# Substitutions in a minibinder for a molybdopterin synthase sulfur carrier subunit

The target is the molybdopterin synthase sulfur carrier subunit of an unclassified alphaproteobacterium, or possibly one domain of it.

Target sequence: MVKILYFSWVRDKINKEQEDIFLPKNILTVKDLCQWLVKNNSSYATIFKNTKLIKVAINQEYASFNDLIKDTDEIAFFPPVTGG

The binding site lies across the target's strands and their adjoining loops. Leu5, Phe7 and Phe78 form a hydrophobic patch, bordered by Ser8, Arg11, Glu17, Gln18 and Glu74, by a loop bearing Gln60, Glu61 and Tyr62, and by another bearing Val81.

Starting minibinder, 94 residues: VEELRRESERLLRRVRRALGRLTAREMRRIVERFIRRVFGGRRLSPRLESALRIIRTGFVIIALAKNDIDVEEMMREQRSSLEELVRIVEEEDQ

Predicted complex (target, then binder):
């Protein structure tokens, strides 16, 4: 299962700090995962509709939304610095 | 519990003192040492494992993304996560 971690205001908007997700086989990238999450629960739309507002790490390494994911990965979403 | 509180404050001070100078690899090692010191040899409940995952990854993010995140906000987040860890341990020890 993929482990998803949410930090700062991302956690607050989703009202979760982490969750375990069984990754469907047709989900290949971080972006695919985000789109799938939005389809399954509209509360995710507030943060994942515009991914330019959030950053991602895979397995404690900085990553891109176009990066491939596996069902053993740990994925963390966190906000960028504002004002910049 | 008292060891956890003491080690948590030590961790926060160490990270704050070296903030901006730690690589992600160095941060990971610091956090893993903290976890091993406090929880080494101890069976971890799923709840403790989940809480430690948040703490581990949160500190590493601070090192990874220091120029791209609000570091002070993330440090406050990590303090809150350590306080939650204390609460979980207190509940499980009772």
């Amino acid at each position: 299962m993929v482990k998803i971690l949410y930090f700062s205001w991302v956690r607050d908007k989703i009202n979760k700090e982490q969750e375990d997700i069984f990754l469907p086989k047709n989900i290949l990238t971080v972006k695919d995962l985000c789109q799938w999450l939005v389809k399954n629960n509209s509360s995710y739309a507030t943060i994942f509709k515009n991914t330019k507002l959030i950053k991602v790490a895979i397995n404690q390494e900085y990553a891109s939304f176009n990066d491939l994911i596996k069902d053993t990965d740990e994925i963390a979403f966190f906000p960028p610095v504002t004002g910049g | 519990v008292e060891e956890l509180r003491r080690e948590s404050e030590r961790l926060l001070r160490r990270v704050r003192r070296a903030l901006g100078r730690l690589t992600a690899r160095e941060m990971r090692r610091i956090v893993e040492r903290f976890i091993r010191r406090v929880f080494g040899g101890r069976r971890l409940s799923p709840r403790l494992e989940s809480a430690l995952r948040i703490i581990r990854t949160g500190f590493v993010i601070i090192a990874l993304a220091k120029n791209d995140i609000d570091v002070e906000e993330m440090m406050r987040e990590q303090r809150s996560s350590l306080e939650e860890l204390v609460r979980i341990v207190e509940e499980e020890d009772q």

The binder meets this site mainly through helix 3, the following loop and helix 4. All structures and binding effects described here are computed, and none has been measured. Each candidate is made from, and compared with, the best design so far, called the template.

## S50L

Binder Ser50, in helix 3, hydrogen-bonds through its backbone to target Gln18. Replacing it with leucine is predicted to be severely damaging, and the complex can no longer be modelled reliably. Leucine retains the backbone groups needed for that bond, so its bulk is the more likely problem.

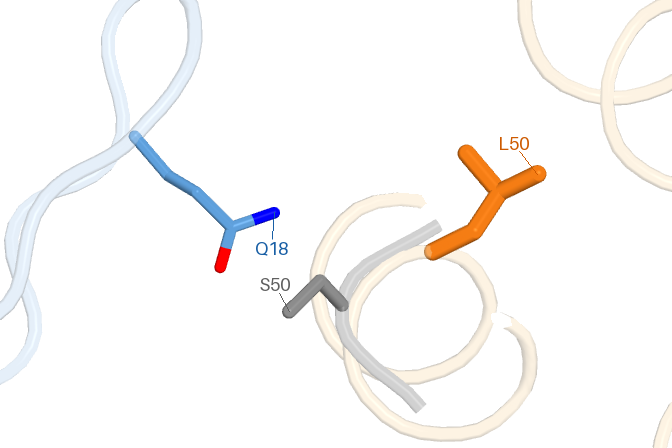
S50L near target Gln18, with the old side chain in gray, the new one in orange and the target in blue. Throughout, dashed lines are the polar contacts of just the one model drawn; the text follows the consensus of the predictions, so the two can differ.

## E2S, L64I and N67H

Binder Leu64, in helix 3, rests against target Gln60 and Glu61, while loop residue Asn67 grazes target Val81 and Glu2 has no lasting contact. With all three substituted, computed binding goes up, and this candidate becomes the template. Ile64 now meets target Glu61 and Tyr62, whereas Ser2 and His67 add no contacts. The β-branched isoleucine may fit the tyrosine ring better, although its contribution is not isolated.

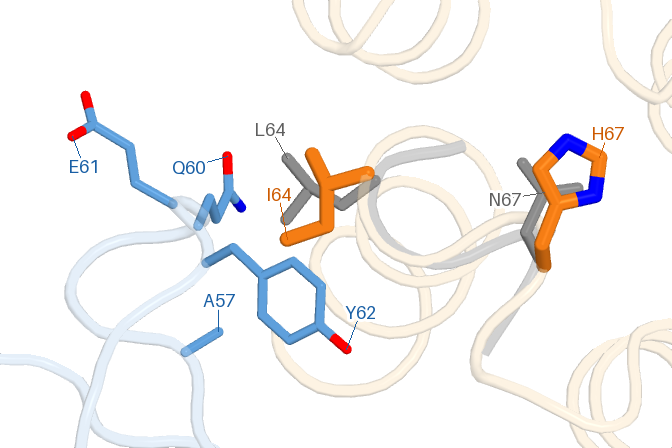
L64I and N67H, with target Ala57, Gln60, Glu61 and Tyr62.

## R56Q and D68E

Binder Arg56, in helix 3, only brushes target Gln60. Asp68, in the loop, lies against target Tyr62, hydrogen-bonds to it, and shares a backbone hydrogen bond with target Val81. The double substitution is predicted to diminish binding greatly, leaving no dependable binding arrangement. Glutamate's extra methylene may misplace the carboxylate, but the loss of arginine could also matter.

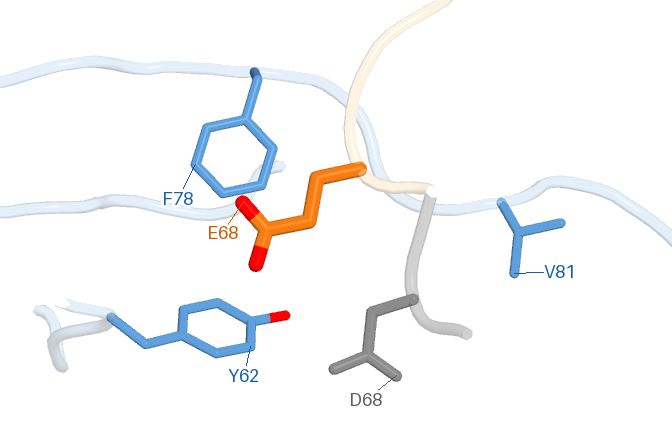
D68E beside target Tyr62, Phe78 and Val81.

## R53N, V60K and D70F

In binder helix 3, Arg53 stretches over target Lys3, Leu5 and Glu74 and hydrogen-bonds to Gln18, while Val60 meets target Gln60. Binder Asp70 makes marginal contact with target Val81. This candidate is expected to be a far weaker binder, and its placement is uncertain. Asparagine probably lacks the reach of arginine, although the new charge at 60 or ring at 70 could be equally responsible.

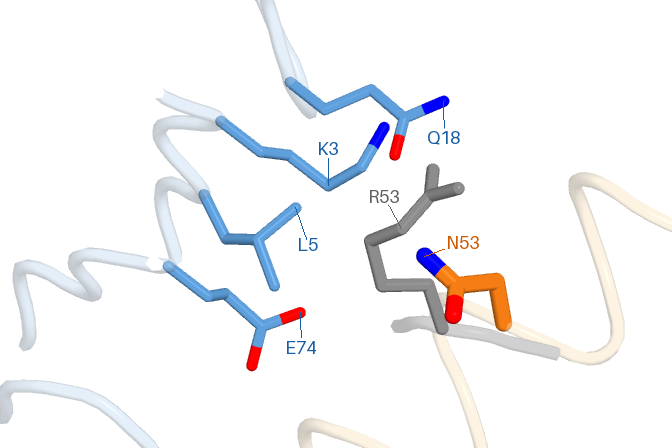
R53N among target Lys3, Leu5, Gln18 and Glu74.

## R28K, I54K and M74F

Binder Arg28, in helix 2, lightly touches target Gln60. Ile54, in helix 3, contacts target Leu5, Glu17 and Gln18, and Met74, in helix 4, lies on target Phe7. Computed binding is essentially unchanged by the three substitutions, so the template stays.

Lys28 settles against target Gln60, and Phe74 reaches target Phe7, Phe78 and Pro79. Lys54 trades target Leu5 for Phe7, bonds to the Tyr6 backbone and forms a salt bridge with Glu17, but approaches the positive Arg11. Favorable and unfavorable changes may be cancelling.

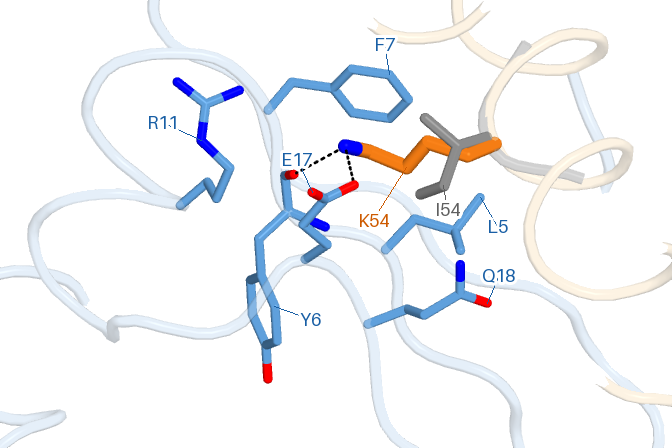
I54K with target Leu5, Tyr6, Phe7, Arg11, Glu17 and Gln18.

## I64Y and A65F

Aromatic rings replace binder Ile64, which touches target Glu61 and Tyr62, and loop residue Ala65, which touches target Tyr62 and Phe78. Computed binding goes down sharply. Both positions keep their partners and Phe65 adds target Ala57, but binder Asp68 no longer nestles against Tyr62. The larger side chains may crowd the loop out of its preferred fit.

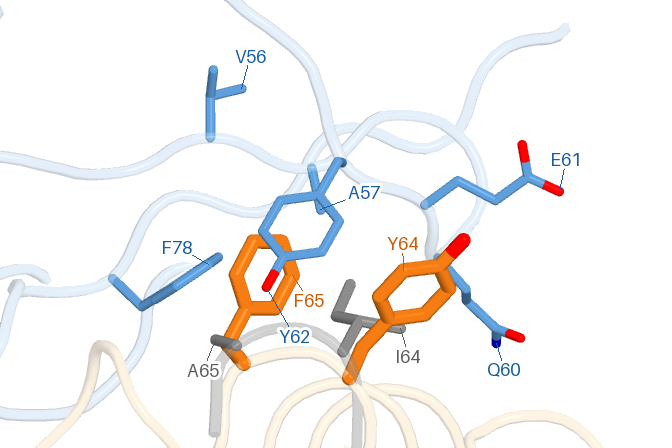
I64Y and A65F near target Ala57, Glu61, Tyr62 and Phe78.

## D68F

Here binder Asp68, the partner of target Tyr62 and Val81, is changed alone. Phenylalanine is expected to hurt considerably, and no trustworthy complex emerges. Its ring cannot stand in for a carboxylate as a hydrogen-bond acceptor, which suggests that the polar interaction with Tyr62 matters.

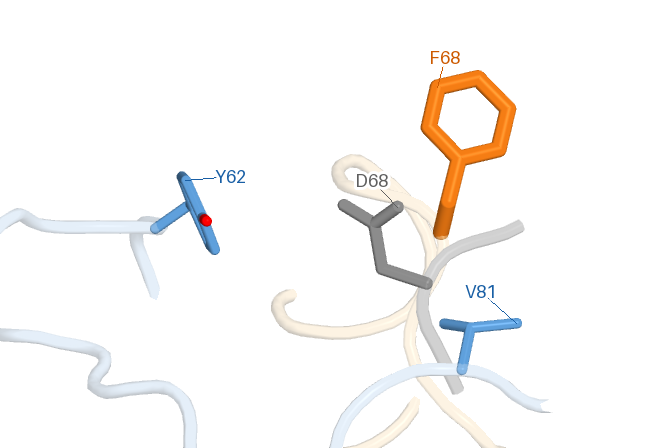
D68F beside target Tyr62 and Val81.

## F39L and S50A

Binder Phe39, in helix 2, has no persistent target contact, while Ser50 makes the backbone bond to target Gln18. The pair is predicted to boost binding and is carried into the template. Ala50 preserves that bond and Leu39 remains outside the interface, so contacts do not explain the gain. Alanine may favor the helix without the bulk leucine brings to position 50, or Leu39 may improve the binder's internal packing.

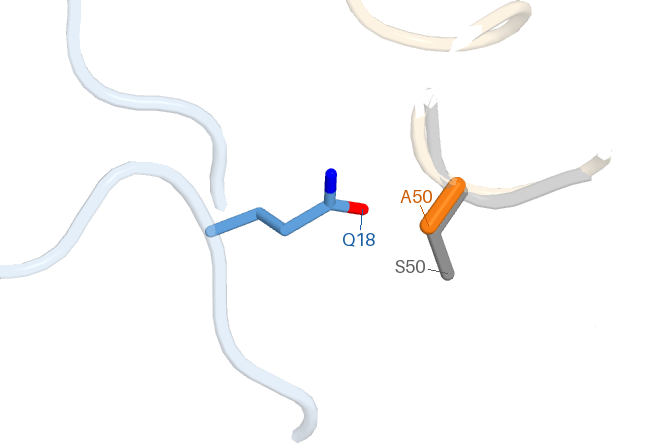
S50A next to target Gln18.

## T57Y, A65F and I69V

Binder Thr57, in helix 3, sits on target Leu5 and Phe7 and hydrogen-bonds to Gln60 and Glu74. In the binder's loop, Ala65 meets target Tyr62 and Phe78, and Ile69 also meets Phe78. Together these substitutions are predicted to be highly damaging.

Tyr57 spreads onto target Ala76 and Phe78, Phe65 exchanges target Tyr62 for Lys55 and Val81, and Val69 moves to Val81. Binder Asp68 loses its hydrogen bond to Tyr62, and Ile54 loses contact with Leu5. The added bulk seems to make new contacts at the expense of established ones.

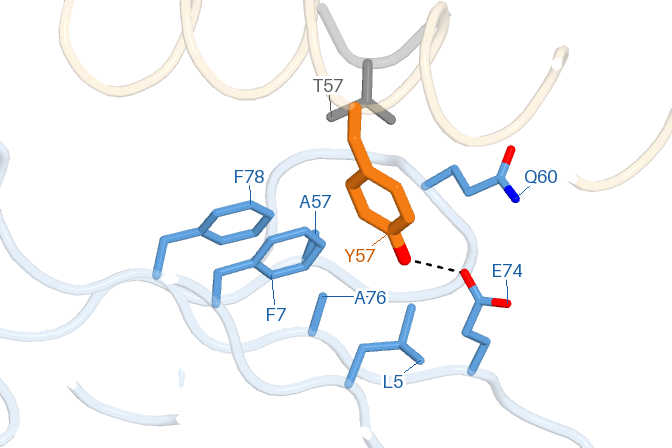
T57Y with target Leu5, Phe7, Gln60, Glu74, Ala76 and Phe78.

## T57L, I61M and A65E

This candidate alters binder Thr57 and Ala65, both on the hydrophobic patch, along with Ile61, which rests on target Phe7 and Phe78 from helix 3. It is expected to be a much weaker binder and cannot be placed with confidence. Plausible causes include losing the threonine hydroxyl, introducing a flexible methionine and putting a charge against aromatic rings.

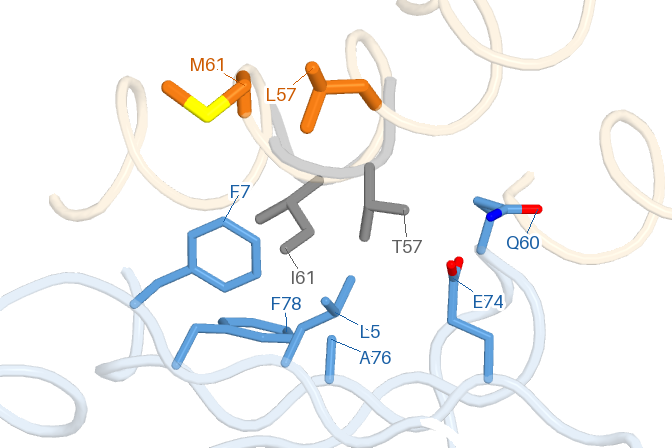
T57L and I61M with target Leu5, Phe7, Gln60, Glu74 and Phe78.

## D68V

Valine replaces binder Asp68, which hydrogen-bonds to target Tyr62 and the Val81 backbone. Computed binding falls steeply, and the bound geometry becomes uncertain. Since a compact hydrophobic residue fares poorly here, as the large phenylalanine does, the missing carboxylate is a likelier explanation than size alone.

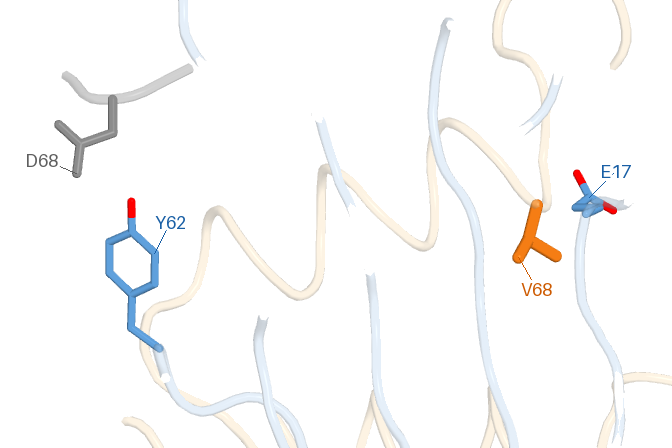
D68V with target Glu17 and Tyr62.

## E77Y

Binder Glu77, in helix 4, touches target Ser8 and forms a salt bridge with Arg11. Tyrosine is predicted to be tolerated, with no clear gain, and is not adopted. It lies against target Phe7 and Ser8 and hydrogen-bonds to Glu17 and the Tyr6 backbone. These interactions apparently make up for the salt bridge.

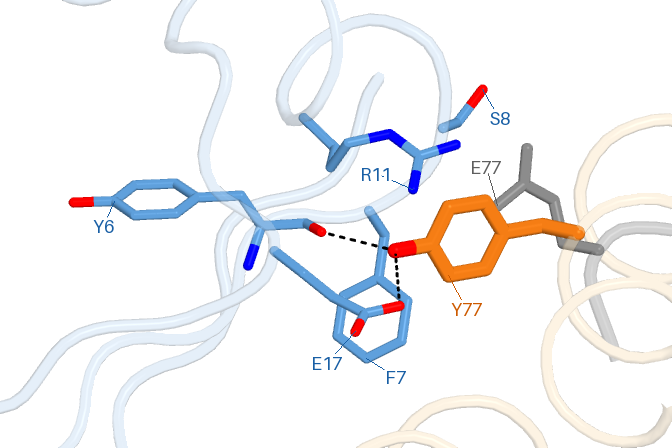
E77Y among target Tyr6, Phe7, Ser8, Arg11 and Glu17.

## R53Q, I54N and A65L

Between them, binder Arg53 and Ile54 cover target Lys3, Leu5, Phe7, Glu17, Gln18 and Glu74, while Ala65 abuts target Tyr62 and Phe78. Changing all three is expected to hurt badly. Leu65 keeps alanine's partners, but Gln53 engages only Glu74 and Asn54 only Phe7. Withdrawal of these polar side chains from Leu5 and Gln18 is a plausible cause, perhaps compounded by bulk at 65.

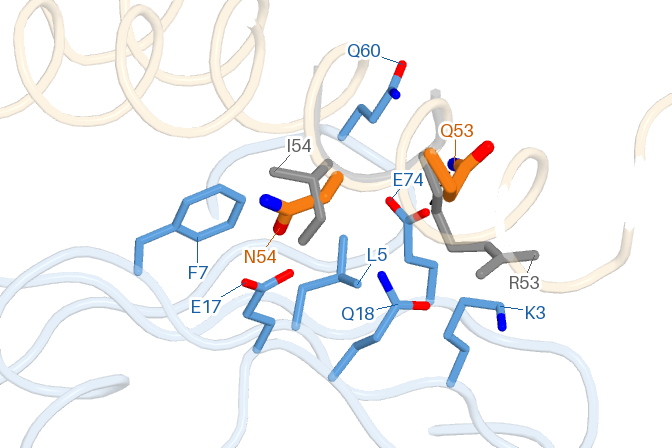
R53Q and I54N with target Lys3, Leu5, Phe7, Glu17, Gln18 and Glu74.

## L4V

Binder Leu4, in helix 1, makes no sustained contact with the target. Valine is predicted to be advantageous, and this candidate becomes the template. Val4 also stays off the interface, although target Gln60 gains packing from binder Arg56 and loses its hydrogen bond with binder Thr57. The effect is presumably indirect, and the contacts give no clear reason for it.

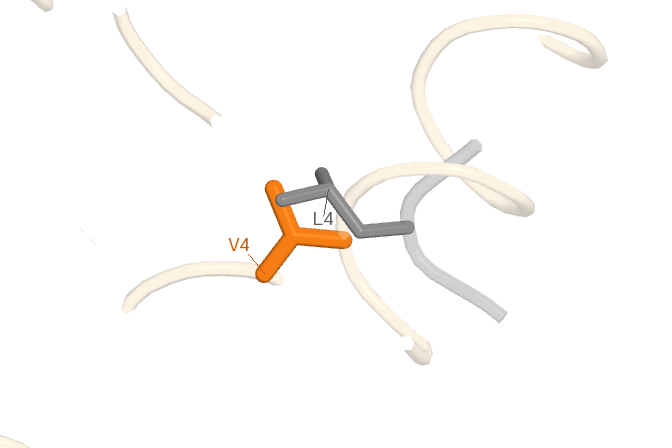
L4V in the binder, with no target residue near enough to show.

## I54K and V60F

Binder Ile54 lies against target Leu5, Glu17 and Gln18, and Val60 against target Gln60. These helix 3 substitutions are predicted to diminish binding markedly. Phe60 still touches Gln60, but binder Arg56 no longer does. Lys54 contacts target Leu5 and Phe7 and again bonds to Tyr6 and Glu17, close to Arg11. Charge repulsion, crowding around Gln60 or both could be responsible.

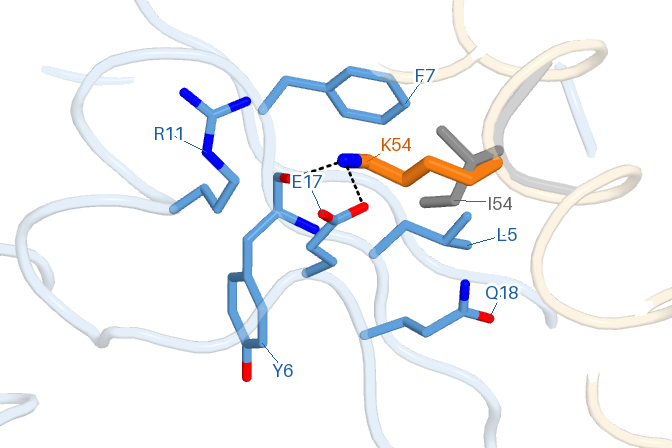
I54K beside target Leu5, Tyr6, Phe7, Arg11, Glu17 and Gln18.

## R16S and A18G

Neither Arg16 nor Ala18, both in binder helix 1, consistently touches the target. Computed binding stays about level when they are replaced, and the template is retained. Serine and glycine make no steady contacts either, and their lower helix propensity appears to cost little here.

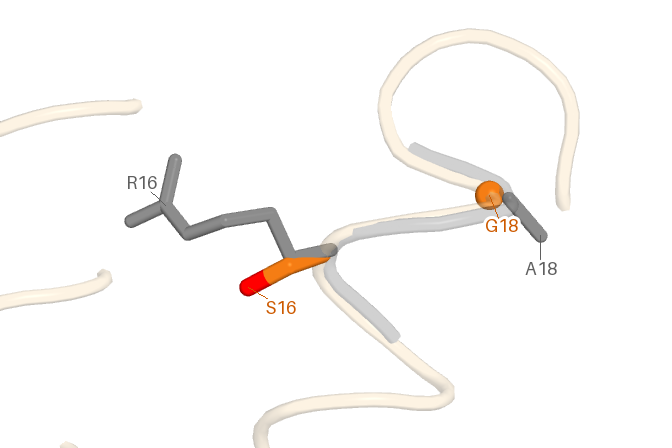
R16S and A18G in the binder, with no target residue near enough to show.

## I54K

Lysine is now introduced alone at binder Ile54, the neighbor of target Leu5, Glu17 and Gln18. The result is expected to be a far weaker binder. Lys54 touches target Phe7, bonds to the Tyr6 backbone and pairs with Glu17, but leaves Leu5 and sits near Arg11. The new bonds probably fail to repay the cost of desolvating a charge beside a like charge. R28K or M74F may therefore offset this penalty in the earlier triple substitution, although the templates differ.

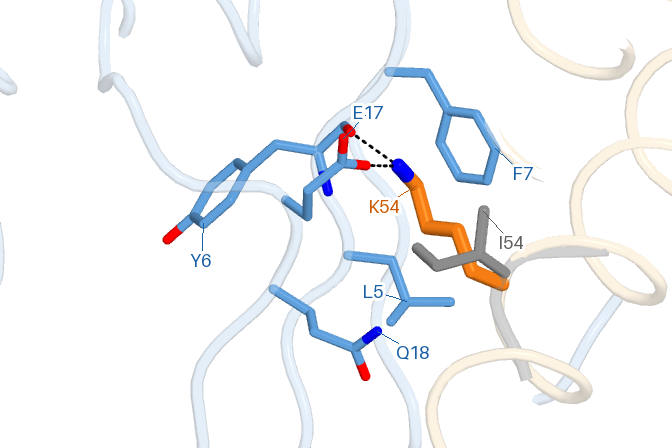
I54K with target Leu5, Tyr6, Phe7, Glu17 and Gln18.

## E9R and R36E

These substitutions reverse the charges of binder Glu9 in helix 1 and Arg36 in helix 2, neither of which has a stable target contact. Computed binding drops a long way, with no reliable model of the complex. Interface contacts do not account for this, but altered electrostatics within the binder might.

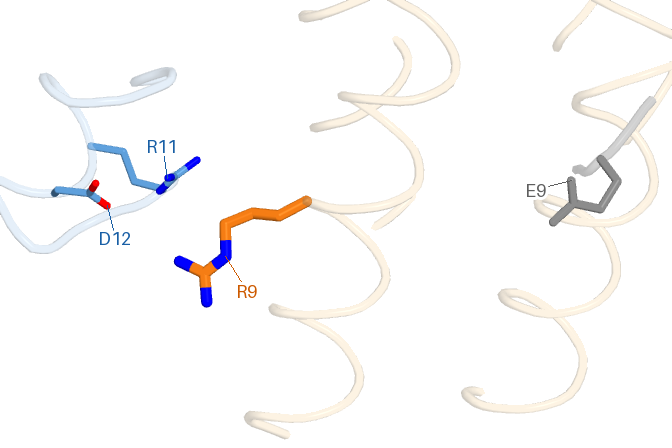
E9R with target Arg11 and Asp12.

## The resulting design and the target's preferences

The best design carries E2S, L4V, F39L, S50A, L64I and N67H. It is expected to be a much stronger binder than the starting design, and its interface is modelled with confidence.

Final sequence: VSEVRRESERLLRRVRRALGRLTAREMRRIVERFIRRVLGGRRLSPRLEAALRIIRTGFVIIAIAKHDIDVEEMMREQRSSLEELVRIVEEEDQ

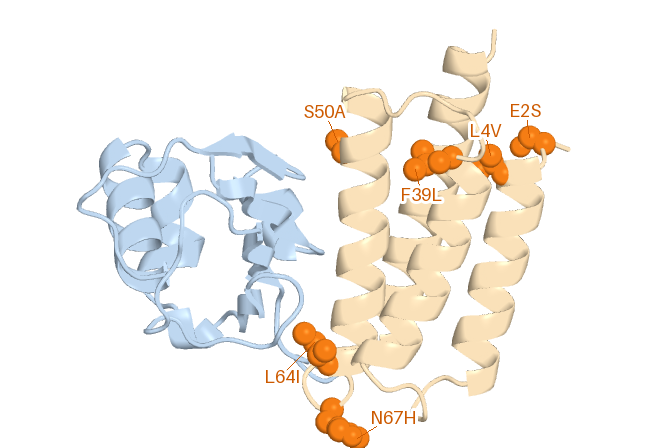
The whole final complex, with the target in pale blue, the binder in pale orange and the substituted side chains as orange spheres.

The predictions favor a helix that lays moderately sized side chains over target Leu5, Phe7 and Phe78. Binder Ile54, Thr57 and Ile61 fill this role, supported by Ile69 and Met74. Polar groups secure the margins, where binder Thr57 bonds to target Glu74 and the long Arg53 reaches target Gln18. The preference for isoleucine over lysine at 54 is isolated directly, whereas the evidence at 53, 57 and 61 comes from combined substitutions.

Around target Tyr62, the predictions favor an aliphatic residue at binder position 64, alanine at 65 and especially aspartate at 68. Position 50 appears to need a small side chain, while 77 accepts either glutamate or tyrosine.

The changes predicted to be worth avoiding are leucine at 50, lysine at 54, hydrophobic replacements for Asp68 and the paired charge reversal at 9 and 36. Every candidate that enlarges 57, 60 or 65 also has much lower computed binding, though always alongside other substitutions. On this target, the predictions reward preserving the fit of the helix and loop more than adding contacts with larger side chains.